# Substitutions in a minibinder against a Finegoldia magna nitroreductase domain

The target was a nitroreductase domain-containing protein from Finegoldia magna.

Target sequence: MNKQDNIIVAISDDSTMDNLLNAIRKHLNNDCYNGFYNCKNMILLLSPSDNRNRKFDCGCIMQNMMLKACELNVANVWINQFYDSYNSEPIREFLKSLDIDSKYEITCALALGYSDEQPKNKPNKFITKFI

Starting binder: SEIPDVLIYALFAAILQAVADKDDDPEAIKDIIDNFEEVFKSGNPEKAKELFKENASTIKENFGIYIKLIS

Co-folded model of the target and the binder:
């Protein structure tokens, strides 16, 4: 399977963002998880679970998105919870609610928003966190 | 408060550029990218959504990427 058969889901709906956060909290078993920093927008990169190169391919796409966000002065946070496969029931239920085929897994996610309130200027060099 | 939609579509333009750097038909994708960037400069989020919908099948066919908007 040589073609990239990826889905990119762009979310700006508040209730869908809340549902995603809750699904990730259940997946991580961490009700205090707040890796979105109140960002209102998310880009999810989904790849078939049997794509052996999916993390490398999504990483290339993610890097270009982050570079563009920096050019536009958009706060962006790479969600680095993808060391394990996101195939737990809370995540699958969330994706099913978006009518996404069960063969897809979240490979990468980028939270986006304006950061008018005090951008940090040191630990990440004005570039978001990486894995 | 509607700026986030425009930013999402501008970031889609960056995604398309990254894919075009690796693709067989960069001129067709270049026009799409240029149109997204022009719409972003105008600050018109509804135009950005329309442009994406109009070009979604071209993106899917050429790069195997399907984009789903939840707004």

All structures and binding outcomes here are computed predictions, untested by experiment.

## 1. I15V, E37M and K68E

In the binder, Ile15 of the first helix had no steady contact, and Glu37 of the second grazed target Lys68. The binder's own Lys68, on its strand, made backbone hydrogen bonds with target Ile8 and Ala10, and both touched and hydrogen-bonded to target Leu98.

The combination was predicted to be unfavorable, leaving no reliable pose. Glutamate near target Asp99 might have been repelled, but no substitution was isolated. The starting design remained the parent.

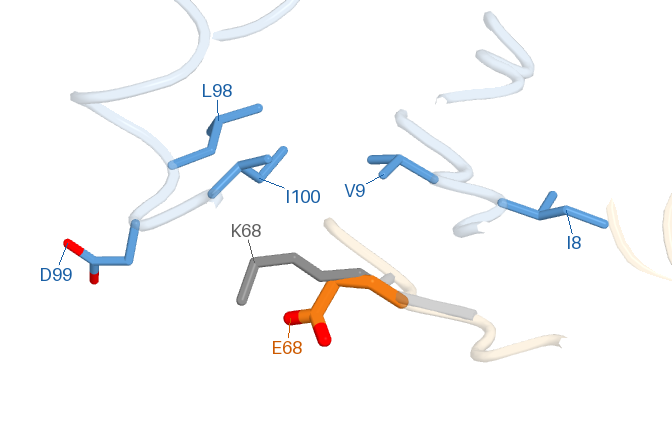
K68E near target Ile8, Leu98 and Asp99, with the old side chain gray, the new one orange and target residues blue. Each close-up shows one of several predicted models, with close polar atoms joined by dashes; only those that persist from model to model count as bonds in the text.

## 2. I70W

At the end of the binder's strand, Ile70 paired with the backbone of target Ala10 and Ser12 and rested against target Ile11, Thr16 and Leu98.

Predicted binding worsened with I70W, which was dropped. No convincing pose emerged, perhaps because the large indole could not fit while the strands stayed paired.

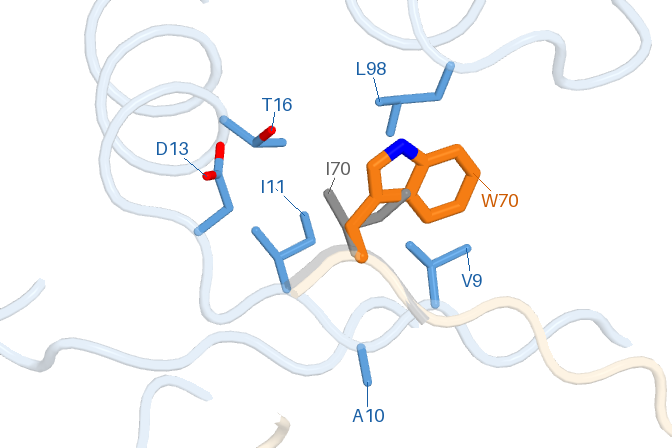
I70W among target Ile11, Thr16 and Leu98.

## 3. L11Q

This mutant replaced Leu11, which leaned from the binder's first helix onto target Ile43.

Modelled binding was essentially unaffected, so the parent stayed. In a shifted pose, glutamine still touched Ile43 and hydrogen-bonded to target Asn41 and the backbone of target Ile11 and Met42. These gains may have been offset by the cost of burying an amide and the loss of binder Gly64's backbone bond to target Asn6.

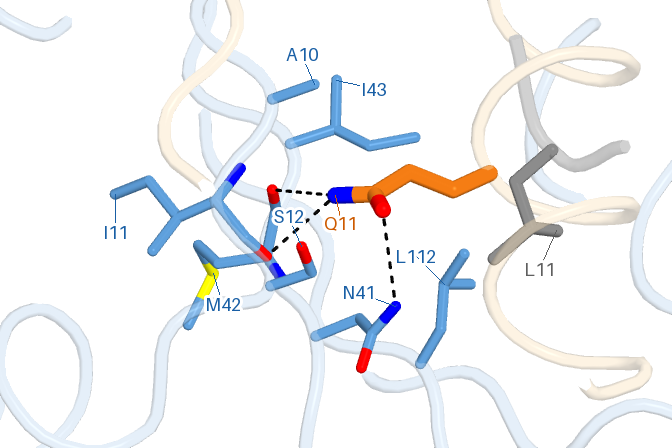
L11Q near target Asn41, Met42 and Ile43, with the old binder overlaid on the new pose.

## 4. K68R

Binder Lys68 paired with the target's strand and reached target Leu98.

With K68R applied, predicted binding was maintained, and the parent was retained. Arginine preserved the hydrogen bonds and packed against target Val9 instead of Leu98. One long, positive side chain apparently served as well as another.

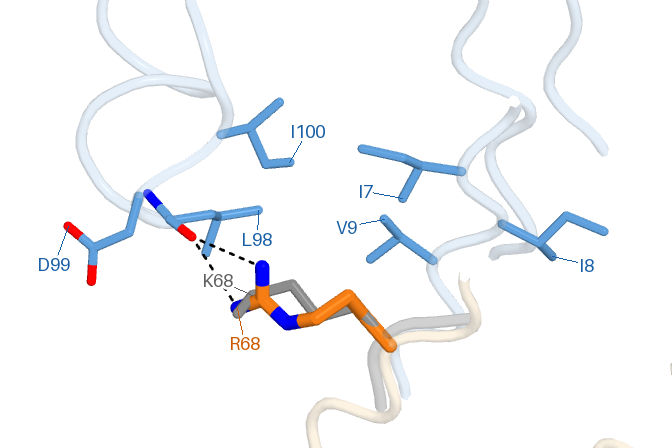
K68R beside target Val9 and Leu98.

## 5. P4L, F40W and K68E

Binder Pro4, in the opening loop, brushed target Asn41. Phe40, in the binder's second helix, lay against target Leu72, while binder Lys68 contacted target Ile8, Ala10 and Leu98.

Against the parent, this mutant ranked far lower for predicted binding and was discarded. It had no dependable pose. Sharing K68E with the first mutant cast suspicion on the glutamate, though a bulkier tryptophan or the loss of proline could also have mattered.

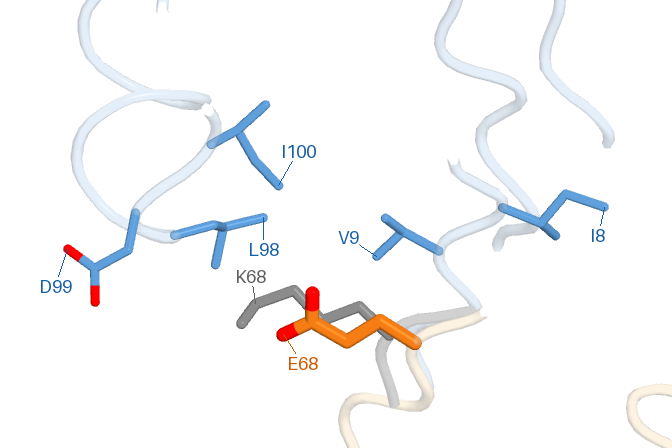
K68E near target Val9, Leu98 and Asp99.

## 6. F12I

Phe12, in the binder's first helix, had no steady target contact.

F12I had no appreciable predicted effect and was not kept. Isoleucine made no lasting contact either, suggesting that this position lay outside the interface.

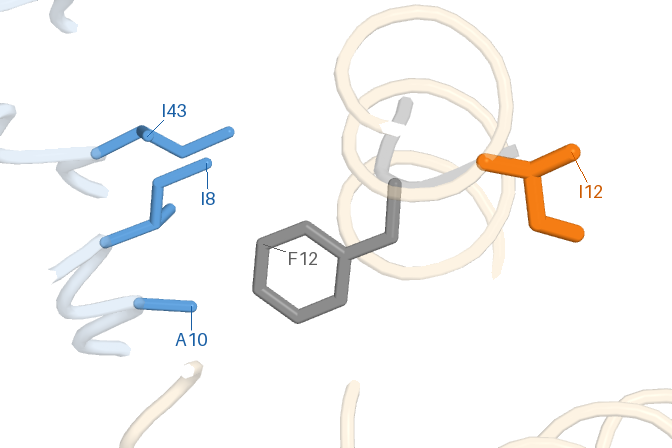
F12I with target Ile8, Ala10 and Ile43.

## 7. A10I, A14G and F63Y

In the binder's first helix, Ala10 lacked steady contacts and Ala14 grazed target Met65. Phe63, in its third helix, grazed target Gln4.

Predicted binding improved greatly, and this mutant became the parent. The pose shifted, with Ile10 nestling among target Met65, Ala69, Leu72 and Val74, while Gly14 and Tyr63 touched the target only lightly. Binder Tyr9, Leu11 and Ala18 also gained packing, though binder Ile70 left target Leu98. Filling a hydrophobic patch with isoleucine and letting the helix approach over glycine could explain the gain, but their contributions were not separated.

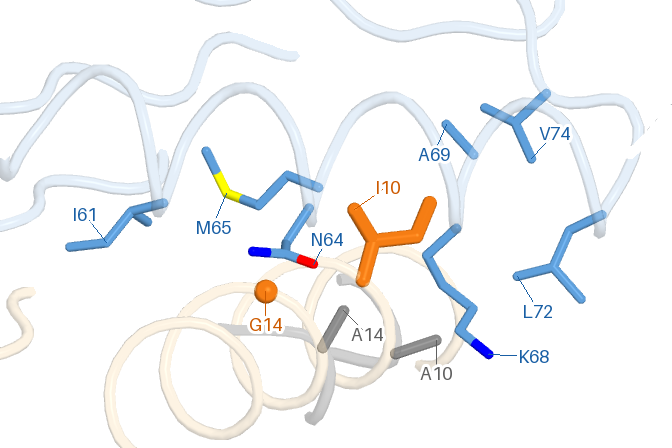
A10I and A14G facing target Ile61, Met65, Ala69, Leu72 and Val74.

## 8. I3M

This mutant changed Ile3, which sat in the binder's opening loop against target Ala10 and Ser12.

Modelled binding was enhanced, and I3M was carried forward. Methionine touched the same residues, so local contacts did not explain the gain. Its flexibility may have let the binder settle differently: binder Tyr63 gained backbone pairing with target Gln4, although binder Phe40 lost target Leu72.

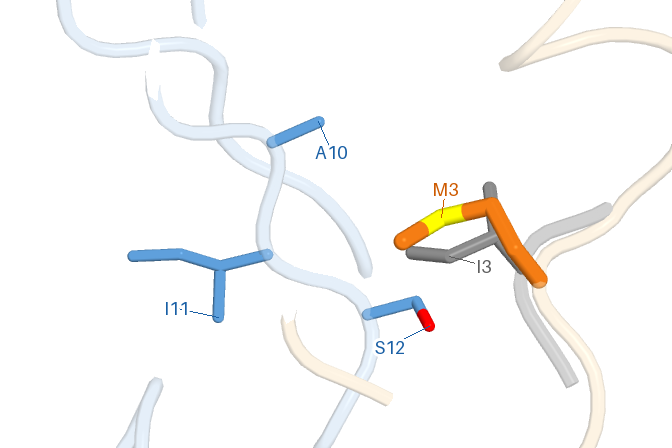
I3M beside target Ala10 and Ser12.

## 9. N62K

Asn62, in the binder's third helix, packed against target Met1.

With N62K applied, predicted binding was reduced, and the parent stood. Lysine found no steady partner, while binder Ile10, Ile15 and Ala18 lost packing on target Leu72, Ile8 and Cys60, respectively. This looser seating of the first helix may have outweighed new contacts elsewhere along it.

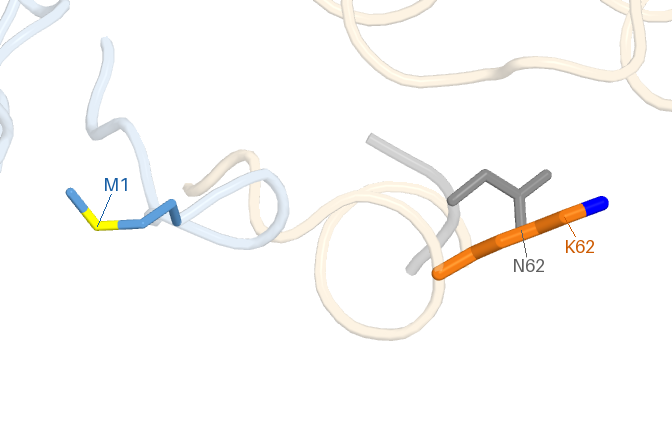
N62K with target Met1.

## 10. Y66K

On the binder's strand, Tyr66 paired with the backbone of target Asn6 and Ile8 and covered target Ile7.

The Y66K mutant ranked level with the parent for predicted binding and was set aside. Lysine kept those contacts and added a hydrogen bond to target Tyr104. Backbone pairing probably mattered more here than an aromatic ring.

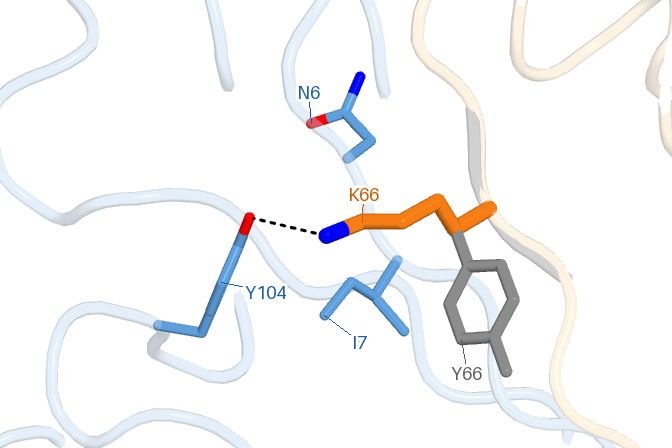
Y66K near target Asn6, Ile7 and Tyr104.

## 11. A13M

Ala13, in the binder's first helix, touched target Lys68.

A13M was predicted to be favorable and joined the parent. Methionine gained no new partner, but its longer side chain may have covered more of the lysine's hydrocarbon stem.

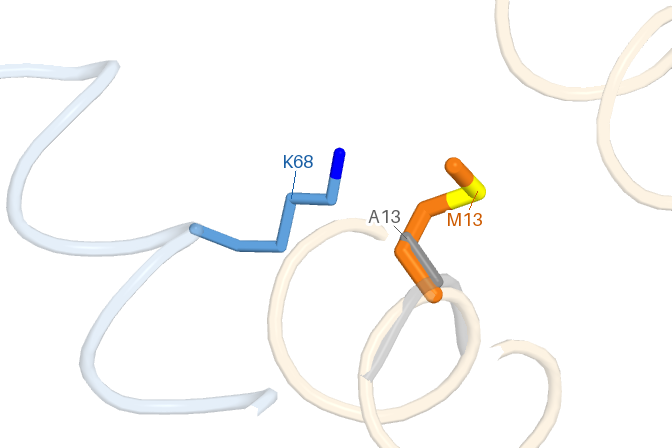
A13M beside target Lys68.

## 12. A18T, N62K and K68I

Ala18, in the binder's first helix, lay against target Cys60 and Ile61. Binder Asn62 now grazed target Lys3, and binder Lys68 paired with target Ile8 and Ala10.

Predicted binding worsened, and the trio was dropped. Thr18 added a hydrogen bond to target Asn64, and Ile68 packed against target Ile7 and Val9, but binder Tyr63 and Ile65 lost hold of target Gln4. N62K was a plausible culprit, having already lowered the prediction alone.

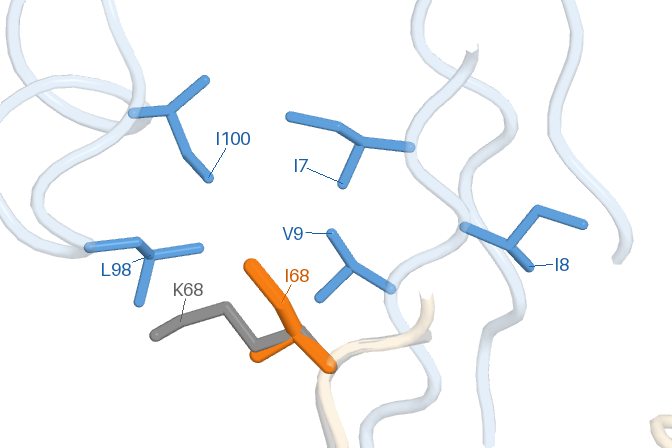
K68I near target Ile7, Ile8 and Val9.

## 13. I10L

This mutant altered binder Ile10, which was surrounded by target Met65, Lys68, Ala69, Leu72, Val74 and Leu112.

Modelled binding was diminished, so isoleucine stayed. Leucine lost touch with Met65, Leu72 and Val74. Since the side chains are isomers, the pocket appeared to select for shape, favoring a branch close to the backbone.

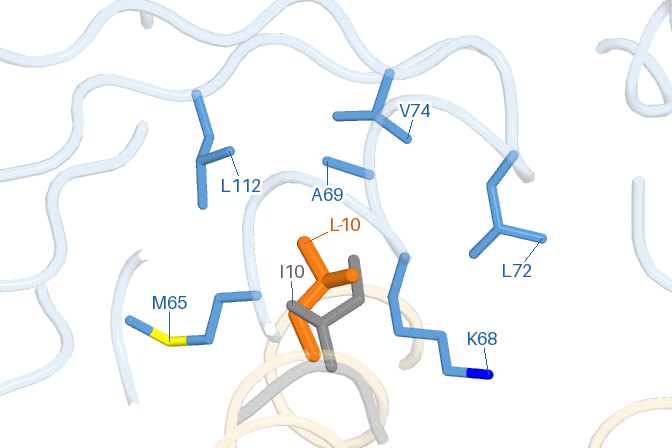
I10L among target Met65, Ala69, Leu72, Val74 and Leu112.

## 14. K22R

Lys22, late in the binder's first helix, formed a salt bridge with target Asp57.

With K22R applied, predicted binding was maintained, leaving the parent unchanged. Arginine made the same bridge, suggesting that either positive group sufficed.

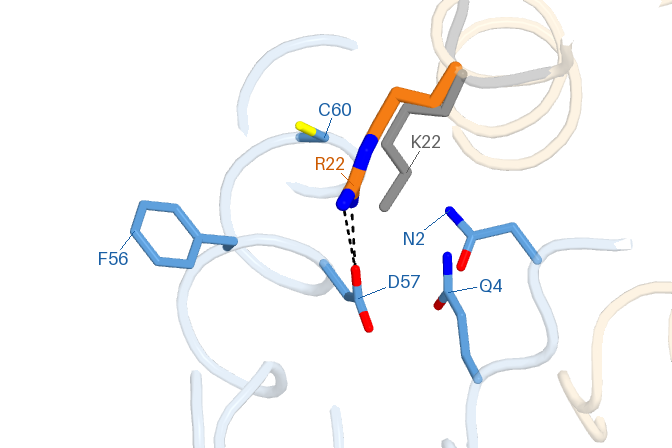
K22R beside target Asp57.

## 15. I15V, Y66K and K68I

Binder Ile15 now packed against target Ile8. Binder Tyr66 and Lys68 paired with the target's strand, with the tyrosine also covering target Ile7.

This mutant ranked about equally with the parent for predicted binding and was not adopted. Val15 only skimmed target Ile8 and Ile61, while Ile68 took over the Ile7 contact that Lys66 lacked. The backbone pairing survived, which probably explained the tolerance.

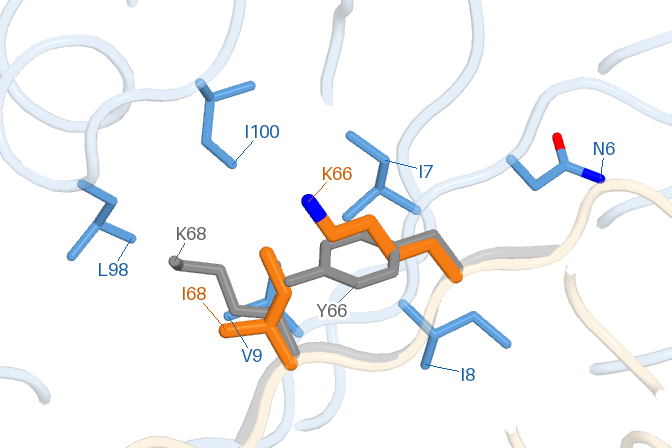
K68I and Y66K along target Asn6, Ile7, Ile8 and Val9.

## 16. Y9F

Tyr9, in the binder's first helix, rested on target Leu72.

Y9F was predicted to be unfavorable, and tyrosine was retained. Phenylalanine touched both Leu72 and target Lys68, but distant backbone bonds from binder Glu61 and Tyr63 to target Lys3 and Gln4 disappeared. The hydroxyl had no identified target partner, so the contacts left its role unexplained.

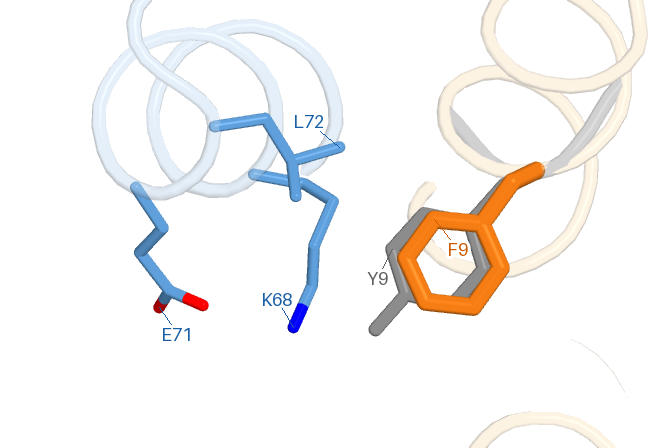
Y9F near target Lys68, Glu71 and Leu72.

## 17. N62F, Y63F and G64K

Binder Asn62 grazed target Lys3. Binder Tyr63 and Gly64, leading from the third helix into the strand, made backbone bonds with target Gln4 and Asn6, respectively.

Predicted binding worsened sharply, and the parent stayed. Phe62 had no steady contact, Phe63 left Gln4 for target Asn6, Asp57 and Ile61, and Lys64 kept its pairing while touching target Asp5. Binder Glu61 also lost its bond to Lys3. Replacing glycine may have strained the turn, though any of the substitutions could have been responsible.

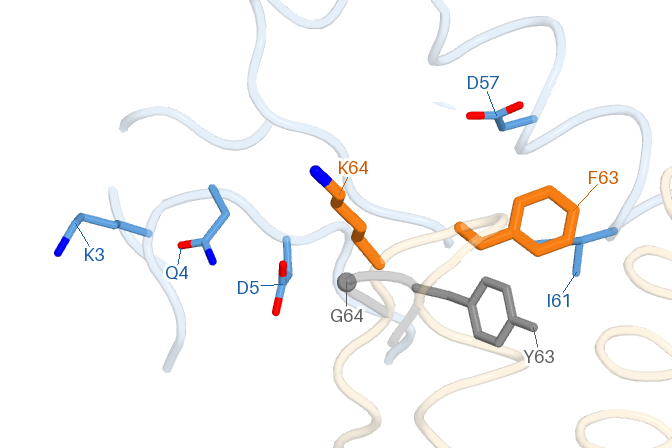
G64K and Y63F near target Gln4, Asp5, Asp57 and Ile61.

## 18. S71N

This mutant changed the binder's terminal Ser71, which brushed target Ser12 and Asp13.

Modelled binding was essentially unaffected, and S71N was not kept. Asparagine made the same glancing contacts, as might be expected at a loose chain end.

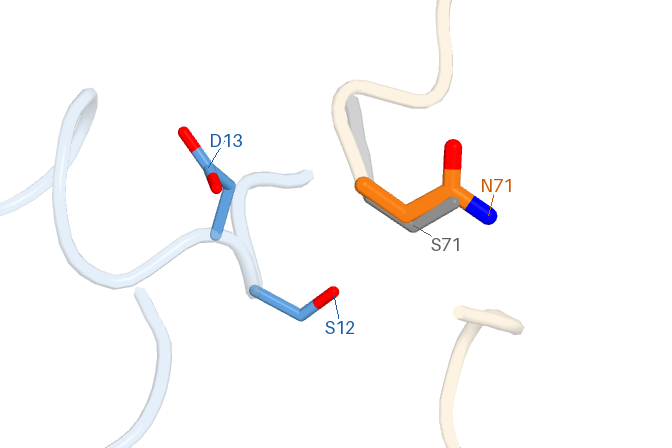
S71N near target Ser12 and Asp13.

## What the predictions favored

The best design carried I3M, A10I, A13M, A14G and F63Y. It had a confidently modelled interface and ranked far above the start for predicted binding.

Final binder: SEMPDVLIYILFMGILQAVADKDDDPEAIKDIIDNFEEVFKSGNPEKAKELFKENASTIKENYGIYIKLIS

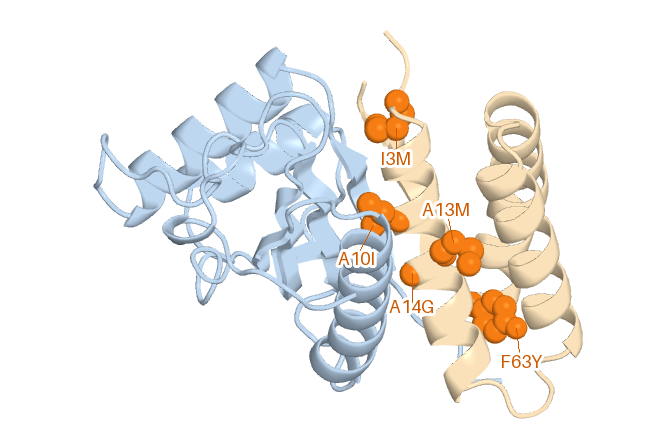
The final complex, with the target pale blue, the binder pale orange and side chains differing from the start shown as orange spheres.

The predictions favored a binder that paired its backbone with the target from Gln4 to Ser12, through binder Tyr63, Gly64, Tyr66, Lys68 and Ile70. Side chains along this stretch had some freedom: position 66 accepted lysine, and position 68 accepted arginine or, in one combination, isoleucine. Ile70 suited the hydrophobic spot by target Ile11 and Leu98.

The binder's first helix supplied much of the packing. The models preferred isoleucine at position 10, in the pocket around target Met65, Leu72 and Val74, flanked by Tyr9 and Met13. Methionine was also preferred at loop position 3. Small residues at binder positions 14 and 18 faced the target's helix, while either lysine or arginine at 22 met target Asp57.

The predictions argued against Trp70, Leu10, Phe9 and Lys62 in the binder. Glu68 and the remodelled turn at positions 62 to 64 also looked risky, although that evidence came only from combined substitutions.